Target, a bacterial pyridoxamine 5'-phosphate oxidase family protein: MLSDAQYPAANLNPHECWKLLGGTTQGRLAVSVHNKPDIFPVEFHAQNGKILVRTPQGEMLVELTINPSVAFEANGRSETSAWTVVVQGTARELQNWSEIDTAEQKAQRPWTPTAKGSFVEIVPTGITGRRRPIYAQEDAQE

Starting design, a 78-residue minibinder: SLKEKVERRRYRREIFKQRLEVYKRAAAQVAKNLGSPEDRELYGEILQLVINQQARLKKYEKELEELEEEYEEEKKKN

Modelled complex:
């Protein structure tokens, strides 16, 4: 009678959301200026209830600097479920020395001469998440 | 090390320069059509980004110059 399509995603509490974000590095940042939205893929790190984004994308930086209200999304899969987390928050580009040096250390990646981009910090105003079971015959990784 | 700090800041200088060019190009693009109040407001906002970034770059260049002098002095001690 019931199929996997009839059991929609269950809501995740904020603690679960942050744990899931801590285990992944790829996401999407939604920005808008004068009611015109854009979405950009971003590399990120979630730590201490904030999101640090590293990006070479100048249009995103223009837009979020003009309007710092943003939404962030990441998704992923485990062996038994697929999940999506959305964070709403306020963004700003880090441009002073001390913040940039600190962000590079927190990024937990080797500094390299070819690393390019800017750091954007997102302070959350809300977080929601959903999880859905993966189909039993499709959850085997063989 | 002071060498790694100088190298890192040289790369950050290039990022700041690239950011300035992005803001300038964005301003030029919006300037092509300033018919609505929203477009004129956006243009002004981007021009402010250009002005702010120019000031940041100038300050950053001076700070980098000081750091490079410090590094050259350290090299003379070895």
């Amino acid at each position: 009678m019931l199929s996997d399509a009839q059991y929609p995603a269950a809501n995740l509490n904020p603690h679960e959301c942050w744990k899931l974000l801590g285990g992944t590095t790829q996401g999407r940042l939604a920005v808008s200026v004068h009611n015109k939205p854009d979405i950009f893929p971003v590399e990120f790190h979630a730590q201490n209830g904030k999101i640090l984004v590293r990006t070479p994308q100048g249009e995103m930086l223009v837009e979020l600097t003009i309007n710092p209200s943003v939404a962030f999304e990441a998704n992923g899969r485990s062996e038994t479920s697929a999940w999506t987390v959305v964070v709403q928050g306020t963004a700003r580009e880090l441009q002073n020395w001390s913040e940039i040096d600190t962000a590079e250390q927190k990024a937990q990646r080797p500094w390299t001469p070819t690393a390019k981009g800017s750091f954007v910090e997102i302070v959350p105003t809300g977080i929601t998440g959903r999880r859905r079971p993966i189909y039993a015959q499709e959850d085997a990784q063989e | 090390s002071l060498k790694e700090k100088v190298e890192r800041r040289r790369y950050r200088r290039e990022i700041f320069k690239q950011r300035l060019e992005v803001y300038k190009r964005a301003a030029a693009q919006v300037a092509k059509n300033l018919g609505s109040p929203e477009d004129r407001e956006l243009y002004g906002e981007i021009l402010q980004l250009v002005i702010n970034q120019q000031a940041r770059l100038k300050k950053y260049e001076k700070e980098l110059e000081e750091l490079e002098e410090e590094y050259e002095e350290e090299k003379k001690k070895n």

The site on the target included a helical stretch bearing Gly58, Val62 and Ile66, another bearing Trp97, Ile100, Asp101 and Glu104, and nearby strands and loops with His34, Arg54, Glu93, Gln95 and Lys116 to Phe119. The binder met it with two helices. All structures and outcomes here were computed, and none was measured in an assay. Each mutant was made from the running best and compared with it, and only improvements were carried forward.

The first mutant was R12Y/V22F, both on the binder's first helix. Arg12 had touched the target's Ile100 and Phe119 and formed a salt bridge with Glu104, close to the like-charged Arg54, while Val22 rested against Gly58. Under R12Y/V22F, predicted binding was far better, and this became the running best. Tyr12 hydrogen-bonded to Arg54 and Glu104 and lay against Trp97 and Ile100, and Phe22 covered Gly58, Glu59 and Val62. Relief of charge repulsion and broader aromatic packing probably helped, though the credit could not be divided.

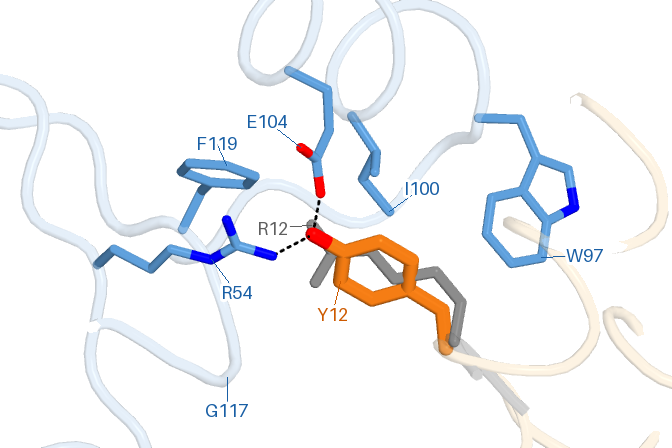
R12Y, with the old side chain in gray, the new one in orange, and target residues including Arg54, Trp97, Ile100 and Glu104 in blue. Throughout, dashed lines are the polar contacts of just the one model drawn; some don't hold up in repeat predictions, and the text doesn't count them.

L42Y/E45Y altered the second helix. Leu42 had only grazed the target's Val33, His34 and Ile66, and Glu45 had hydrogen-bonded to His34 and touched Ile66. This mutant was predicted to bind worse. Tyr42 settled against Val33, Val62 and Ile66, while Tyr45 kept only the Ile66 contact. The added packing may not have repaid the lost His34 bond.

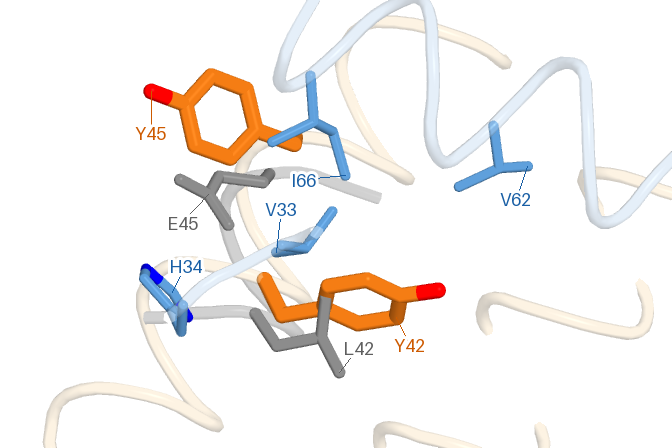
L42Y/E45Y beside the target's Val33, His34, Val62 and Ile66.

Y12I/F16Y replaced Tyr12, with its bonds to the target's Arg54 and Glu104, and Phe16, which brushed Glu93, Trp97, Ile100 and Ser118. The pair rendered the binder far less potent in the prediction. Ile12 still touched Trp97 and Ile100, and Tyr16 remained marginal. Isoleucine has no side-chain hydrogen-bonding group, so losing the polar links was a likely cause.

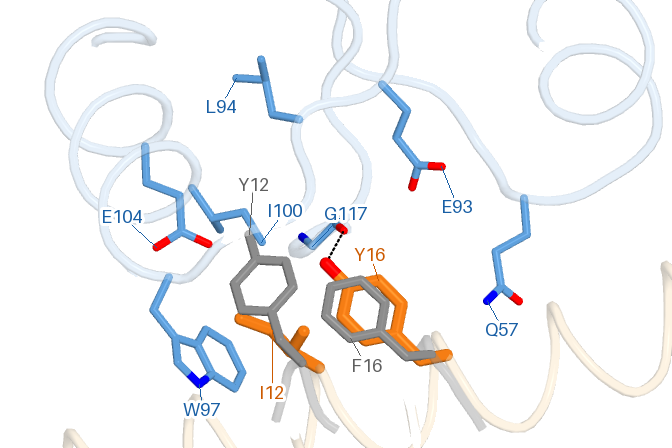
Y12I/F16Y among target residues including Glu93, Trp97, Ile100 and Glu104.

In F22W/Y60R, the outgoing Phe22 had spanned the target's Gly58, Glu59 and Val62, and Tyr60 had leaned on Trp97 and hydrogen-bonded to the Gln95 backbone. Introducing these changes gave looser modelled binding. Trp22 lost Val62, and Arg60 stayed against Trp97 while bonding to Asn96. The binder's Arg56 also lost its salt bridge to Glu93. The larger ring may have fitted the helix surface less well.

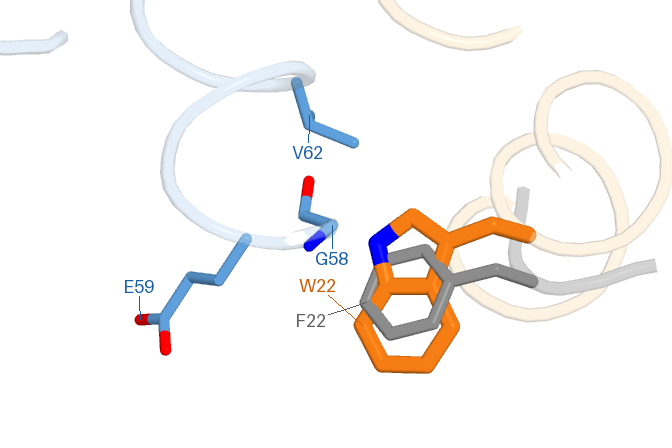
F22W against the target's Gly58, Glu59 and Val62.

R9M/I15F took out Arg9, which lay against the target's Trp97 and paired with Asp101, and Ile15, which sat on Gly117. With R9M/I15F, the binder was predicted to hold the target far less firmly. Met9 kept Trp97 without the salt bridge, and Phe15 reached Lys116 as well as Gly117. The lost charge pair or a bulky ring against the loop might have contributed, but neither was tested alone.

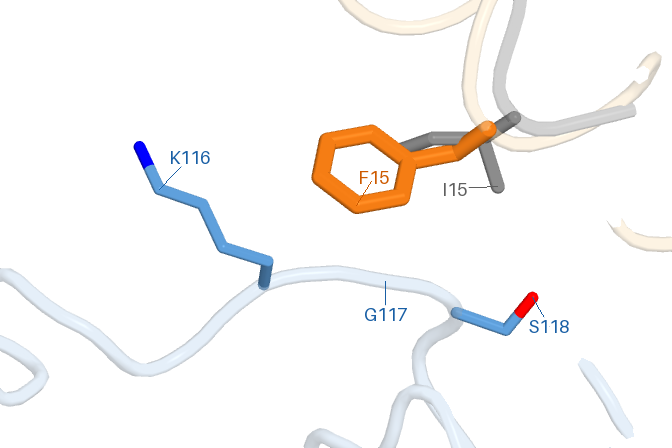
I15F next to the target's Lys116, Gly117 and Ser118.

L42F/E63R changed Leu42, loosely placed by the target's Val33, His34 and Ile66, and Glu63, which hydrogen-bonded to Trp97. Per the model, the pair probably lowered affinity. Phe42 made fuller contact with the same neighbors, while Arg63 touched Trp97 without bonding to it. Arginine cannot accept a hydrogen bond from the indole NH as a carboxylate can, which may have mattered.

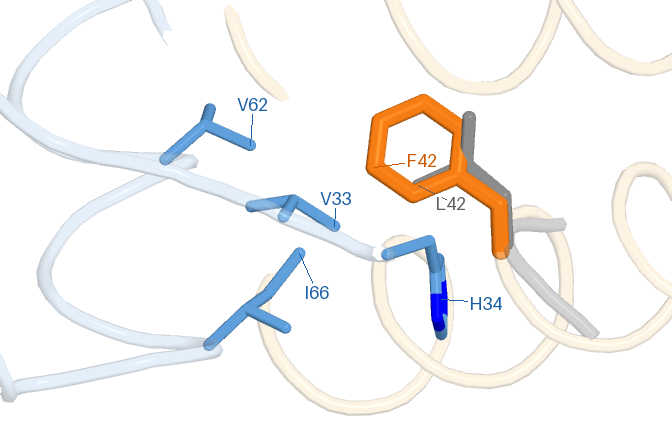
L42F near the target's Val33, His34, Val62 and Ile66.

R9P/Y11G removed Arg9 from beside the target's Trp97 and Asp101, along with Tyr11, which skimmed Arg54, Lys116 and Gly117. Under these changes, predicted binding was essentially unaffected, and the running best stayed. Pro9 touched Trp97, Gly11 made little contact, and the binder's Arg8 gained contacts with Trp97 and Gln105, perhaps compensating. The salt bridge from position 9 was therefore dispensable here, as were the hydrogen bonds from Tyr60 and Glu63, which also disappeared.

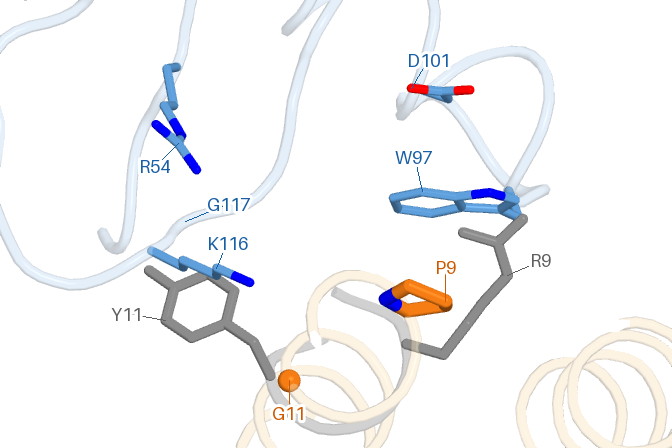
R9P/Y11G with the target's Arg54, Trp97, Asp101, Lys116 and Gly117.

Y12F/E63H removed the Tyr12 hydroxyl, which bonded to the target's Arg54 and Glu104, and the Glu63 carboxylate, which bonded to Trp97. The resulting mutant was expected to bind worse. Phe12 nestled against Trp97, Ile100 and Phe119, and His63 touched Trp97, but neither made a hydrogen bond. This suggested that the hydroxyl added something beyond the ring, although the change at 63 clouded the comparison.

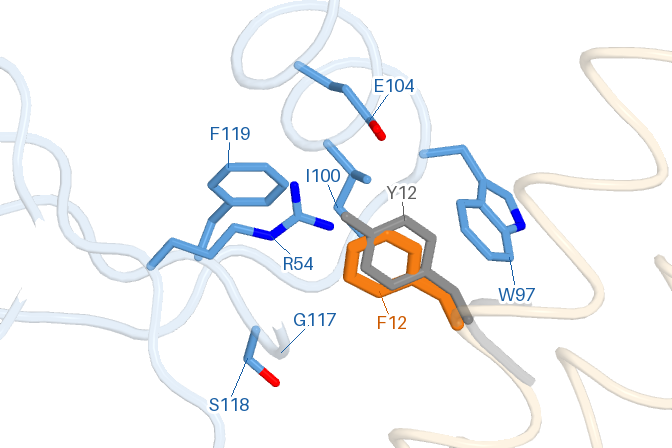
Y12F among target residues including Arg54, Trp97, Ile100, Glu104 and Phe119.

R9I/E45A replaced Arg9, the partner of the target's Trp97 and Asp101, and Glu45, the partner of His34 and Ile66. It left the binder with far lower predicted potency. Ile9 and Ala45 kept only the nonpolar contacts, and the binder's Ile15, Arg19 and Phe22 lost touch with Gly117, Leu61 and Glu59, respectively. Its Glu41 took over bonding to His34, so the wider loosening may have mattered as much as any single bond.

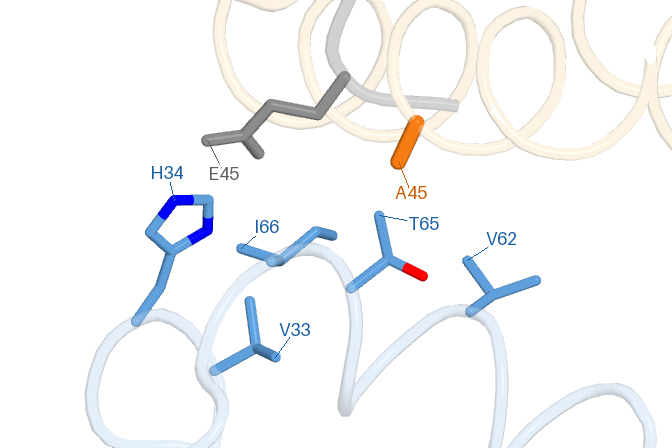
E45A near the target's Val33, His34, Val62, Thr65 and Ile66.

In Y23I/E63R, Tyr23 had rested on the target's Val62 and Glu63 had bonded to Trp97. Introducing the pair produced much looser computed binding. Ile23 and Arg63 hardly reached those partners, and the binder's Arg19 lost its hydrogen bond to Ser118. Isoleucine was probably too short to replace the ring, though E63R could have shared the blame.

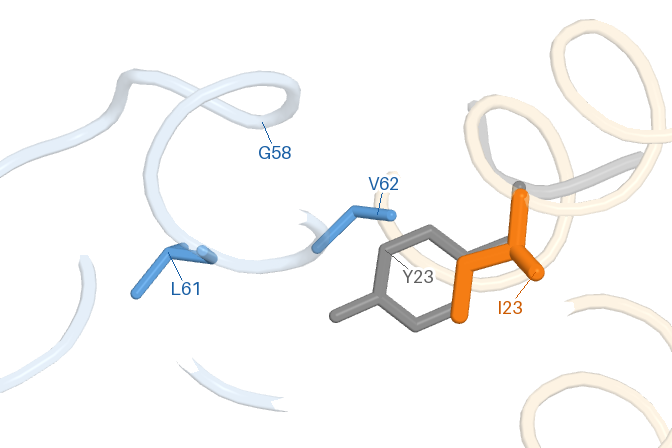
Y23I facing the target's Gly58, Leu61 and Val62.

L42E/R56Y changed Leu42, at the fringe of the target's Val33, His34 and Ile66, and Arg56, which formed a salt bridge with Glu93 and lay along Gln95. With this pair, the modelled binder held the target less firmly. Glu42 found no lasting partner, and Tyr56 kept only Gln95. Giving up the Glu93 pairing and placing a charge by a largely nonpolar patch were both plausible costs.

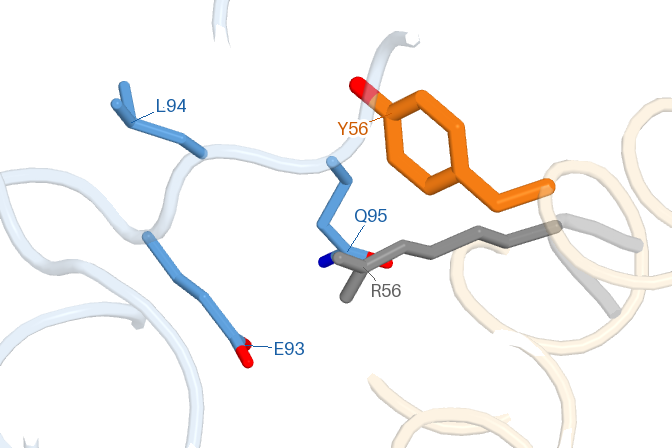
R56Y beside the target's Glu93, Leu94 and Gln95.

E45Y/R56K replaced Glu45, which engaged the target's His34 and Ile66, and Arg56, which engaged Glu93 and Gln95. According to the model, it probably lowered affinity by a large margin. Tyr45 again lacked the His34 bond, and Lys56 only brushed Gln95, with no salt bridge. Positive charge alone seemed insufficient at 56, perhaps because lysine lacks arginine's reach and broad guanidinium group.

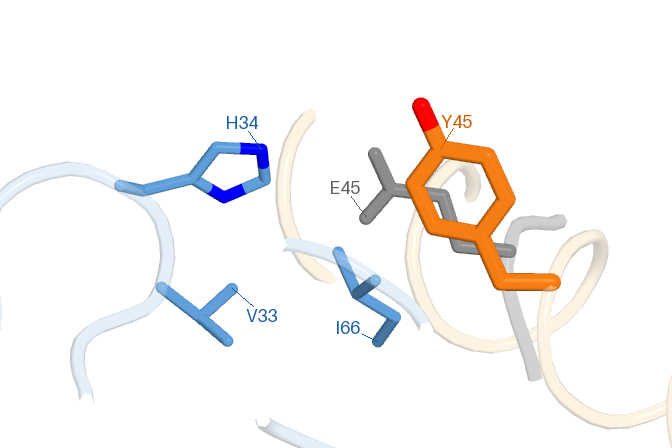
E45Y with the target's Val33, His34 and Ile66.

R9F/R56D exchanged Arg9, by the target's Trp97 and Asp101, and Arg56, by Glu93 and Gln95. Under R9F/R56D, computed binding was far worse. Phe9 lay against Trp97, Asp56 scarcely met Gln95, and neither formed a salt bridge. Since Pro9 had been tolerated, suspicion fell more on the short, acidic Asp56, which could not pair with Glu93.

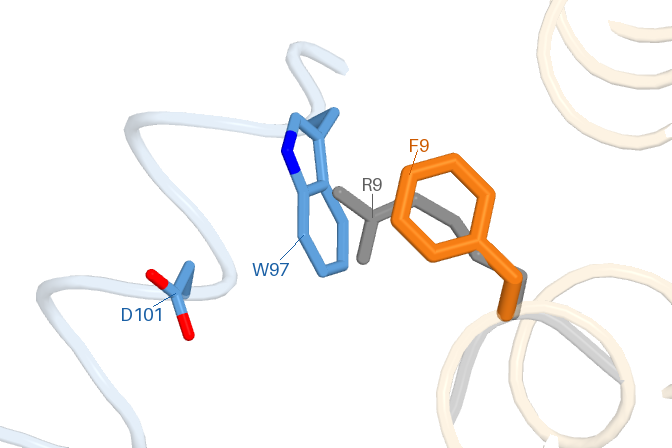
R9F next to the target's Trp97 and Asp101.

Y12E/F22I removed the rings of Tyr12, set among the target's Arg54, Trp97, Ile100 and Glu104, and Phe22, spread over Gly58, Glu59 and Val62. This mutant was predicted to bind worse, and its pose shifted. Glu12 moved to Asn96 and Trp97, bonding to the latter's backbone, while Ile22 touched only Gly58. The binder's Arg8 and Arg9 lost their salt bridges to Asp101. The rings may have helped fix the first helix in place.

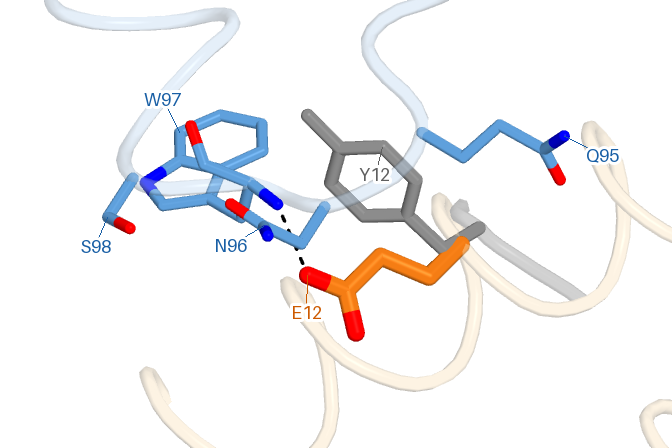
Y12E near the target's Gln95, Asn96, Trp97 and Ser98, with the old binder laid onto the new pose.

R19L/Y60I changed a residue on each helix. Arg19 had touched the target's Leu61, paired with Glu93 and hydrogen-bonded to Ser118, and Tyr60 had met Trp97 and the Gln95 backbone. The changes rendered the binder more potent in the prediction, and it became the running best. Leu19 and Ile60 kept only Leu61 and Trp97, respectively, while the binder's Tyr12 gained Phe119 and its Phe16 closed on Ile100. Better nonpolar seating may have outweighed polar bonds, which cost desolvation to form, but neither change was isolated.

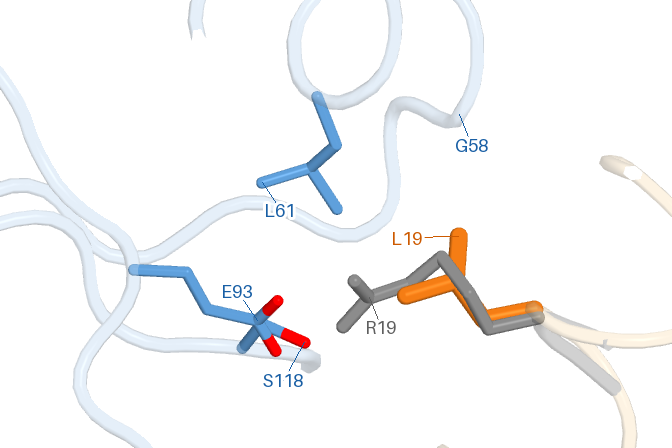
R19L among the target's Gly58, Leu61, Glu93 and Ser118.

Y23F/N52R was built on that design, where Tyr23 touched the target's Val62 and Asn52 had no consistent partner. Introducing it led to looser predicted binding. Phe23 still touched Val62 and Arg52 remained unengaged, so the contacts did not explain the loss.

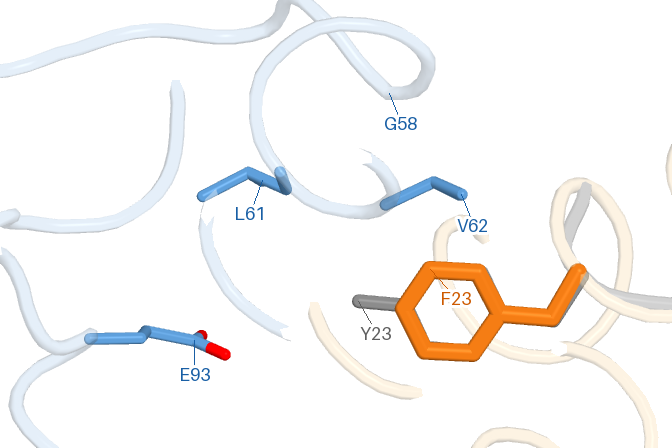
Y23F with the target's Gly58, Leu61, Val62 and Glu93.

I15S/E63V replaced Ile15, which sat on the target's Gly117, and Glu63, which bonded to Trp97. With I15S/E63V, the binder was expected to hold the target far less firmly. Ser15 hardly reached Gly117, and Val63 touched Trp97 without a bond. The binder's Tyr11 gained backbone bonds to Ala115 and Lys116, but its Tyr12 lost the bond to Arg54. Serine may have been too small to brace this helix against the loop.

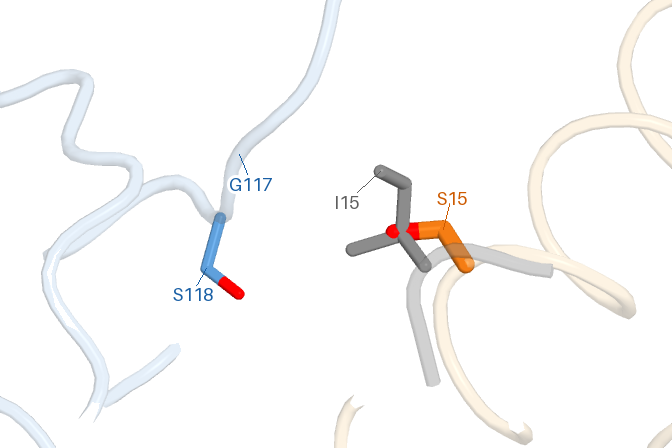
I15S beside the target's Gly117 and Ser118.

R8E/E63D reversed the charge of Arg8, which paired with the target's Asp101 and Glu104, and shortened Glu63, the partner of Trp97. Per the model, this probably lowered affinity. Asp63 kept the hydrogen bond, whereas Glu8 lost the salt bridges and sat near the like-charged Glu104. The binder's Tyr12 and Phe16 also lost contact with Phe119 and Trp97, respectively. Charge reversal was the likelier cause.

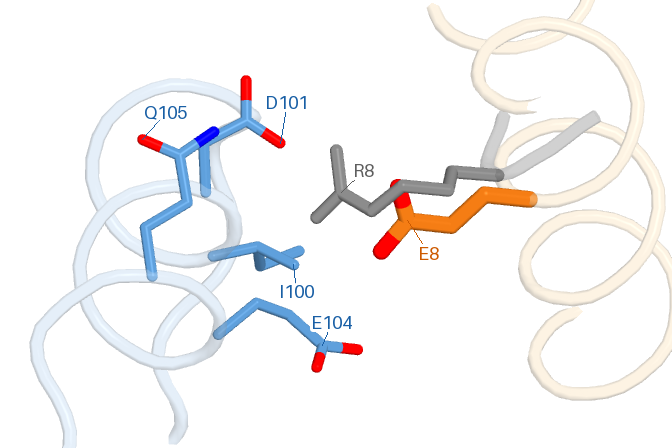
R8E facing the target's Ile100, Asp101, Glu104 and Gln105.

The overall best design carried R12Y/R19L/V22F/Y60I. It had a confidently modelled interface and was predicted to bind far better than the starting design.

Final sequence: SLKEKVERRRYYREIFKQLLEFYKRAAAQVAKNLGSPEDRELYGEILQLVINQQARLKKIEKELEELEEEYEEEKKKN

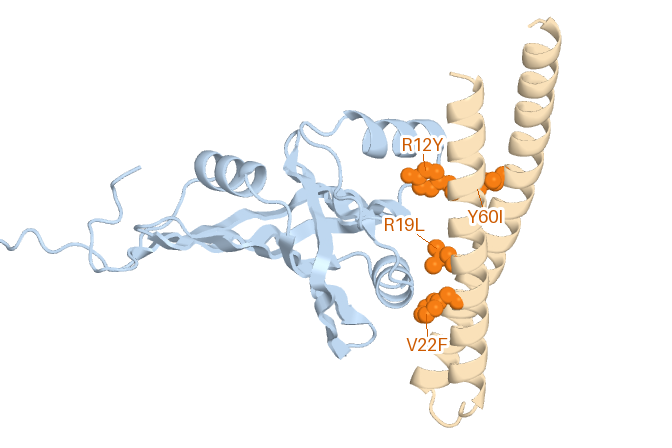
The whole final complex, with the target in pale blue, the binder in pale orange, and side chains that differ from the start as orange spheres.

Because the changes came in pairs, each preference remained an inference. On the binder's first helix, the predictions favored tyrosine at 12, with its ring against the target's Trp97, Ile100 and Phe119 and its hydroxyl between Arg54 and Glu104. They also favored arginine at 8 for Asp101 and Glu104, isoleucine at 15 for Gly117, leucine at 19 for Leu61, and Phe22 and Tyr23 over the target helix bearing Val62. On the second helix, they favored Glu45 for the target's His34, Arg56 for Glu93, isoleucine at 60 against Trp97, and an acidic residue at 63 to bond to that same ring.

The predictions argued against like charges near the target's Arg54 or Glu104, against a much smaller or bulkier side chain at binder position 15, and against replacing the rings at 12, 22 and 23 with isoleucine. Aromatic bulk at 42 brought no predicted gain in the pairs tried. Some polar bonds appeared expendable, notably those of the binder's Arg19 and Tyr60, provided the nonpolar contacts beside them were kept.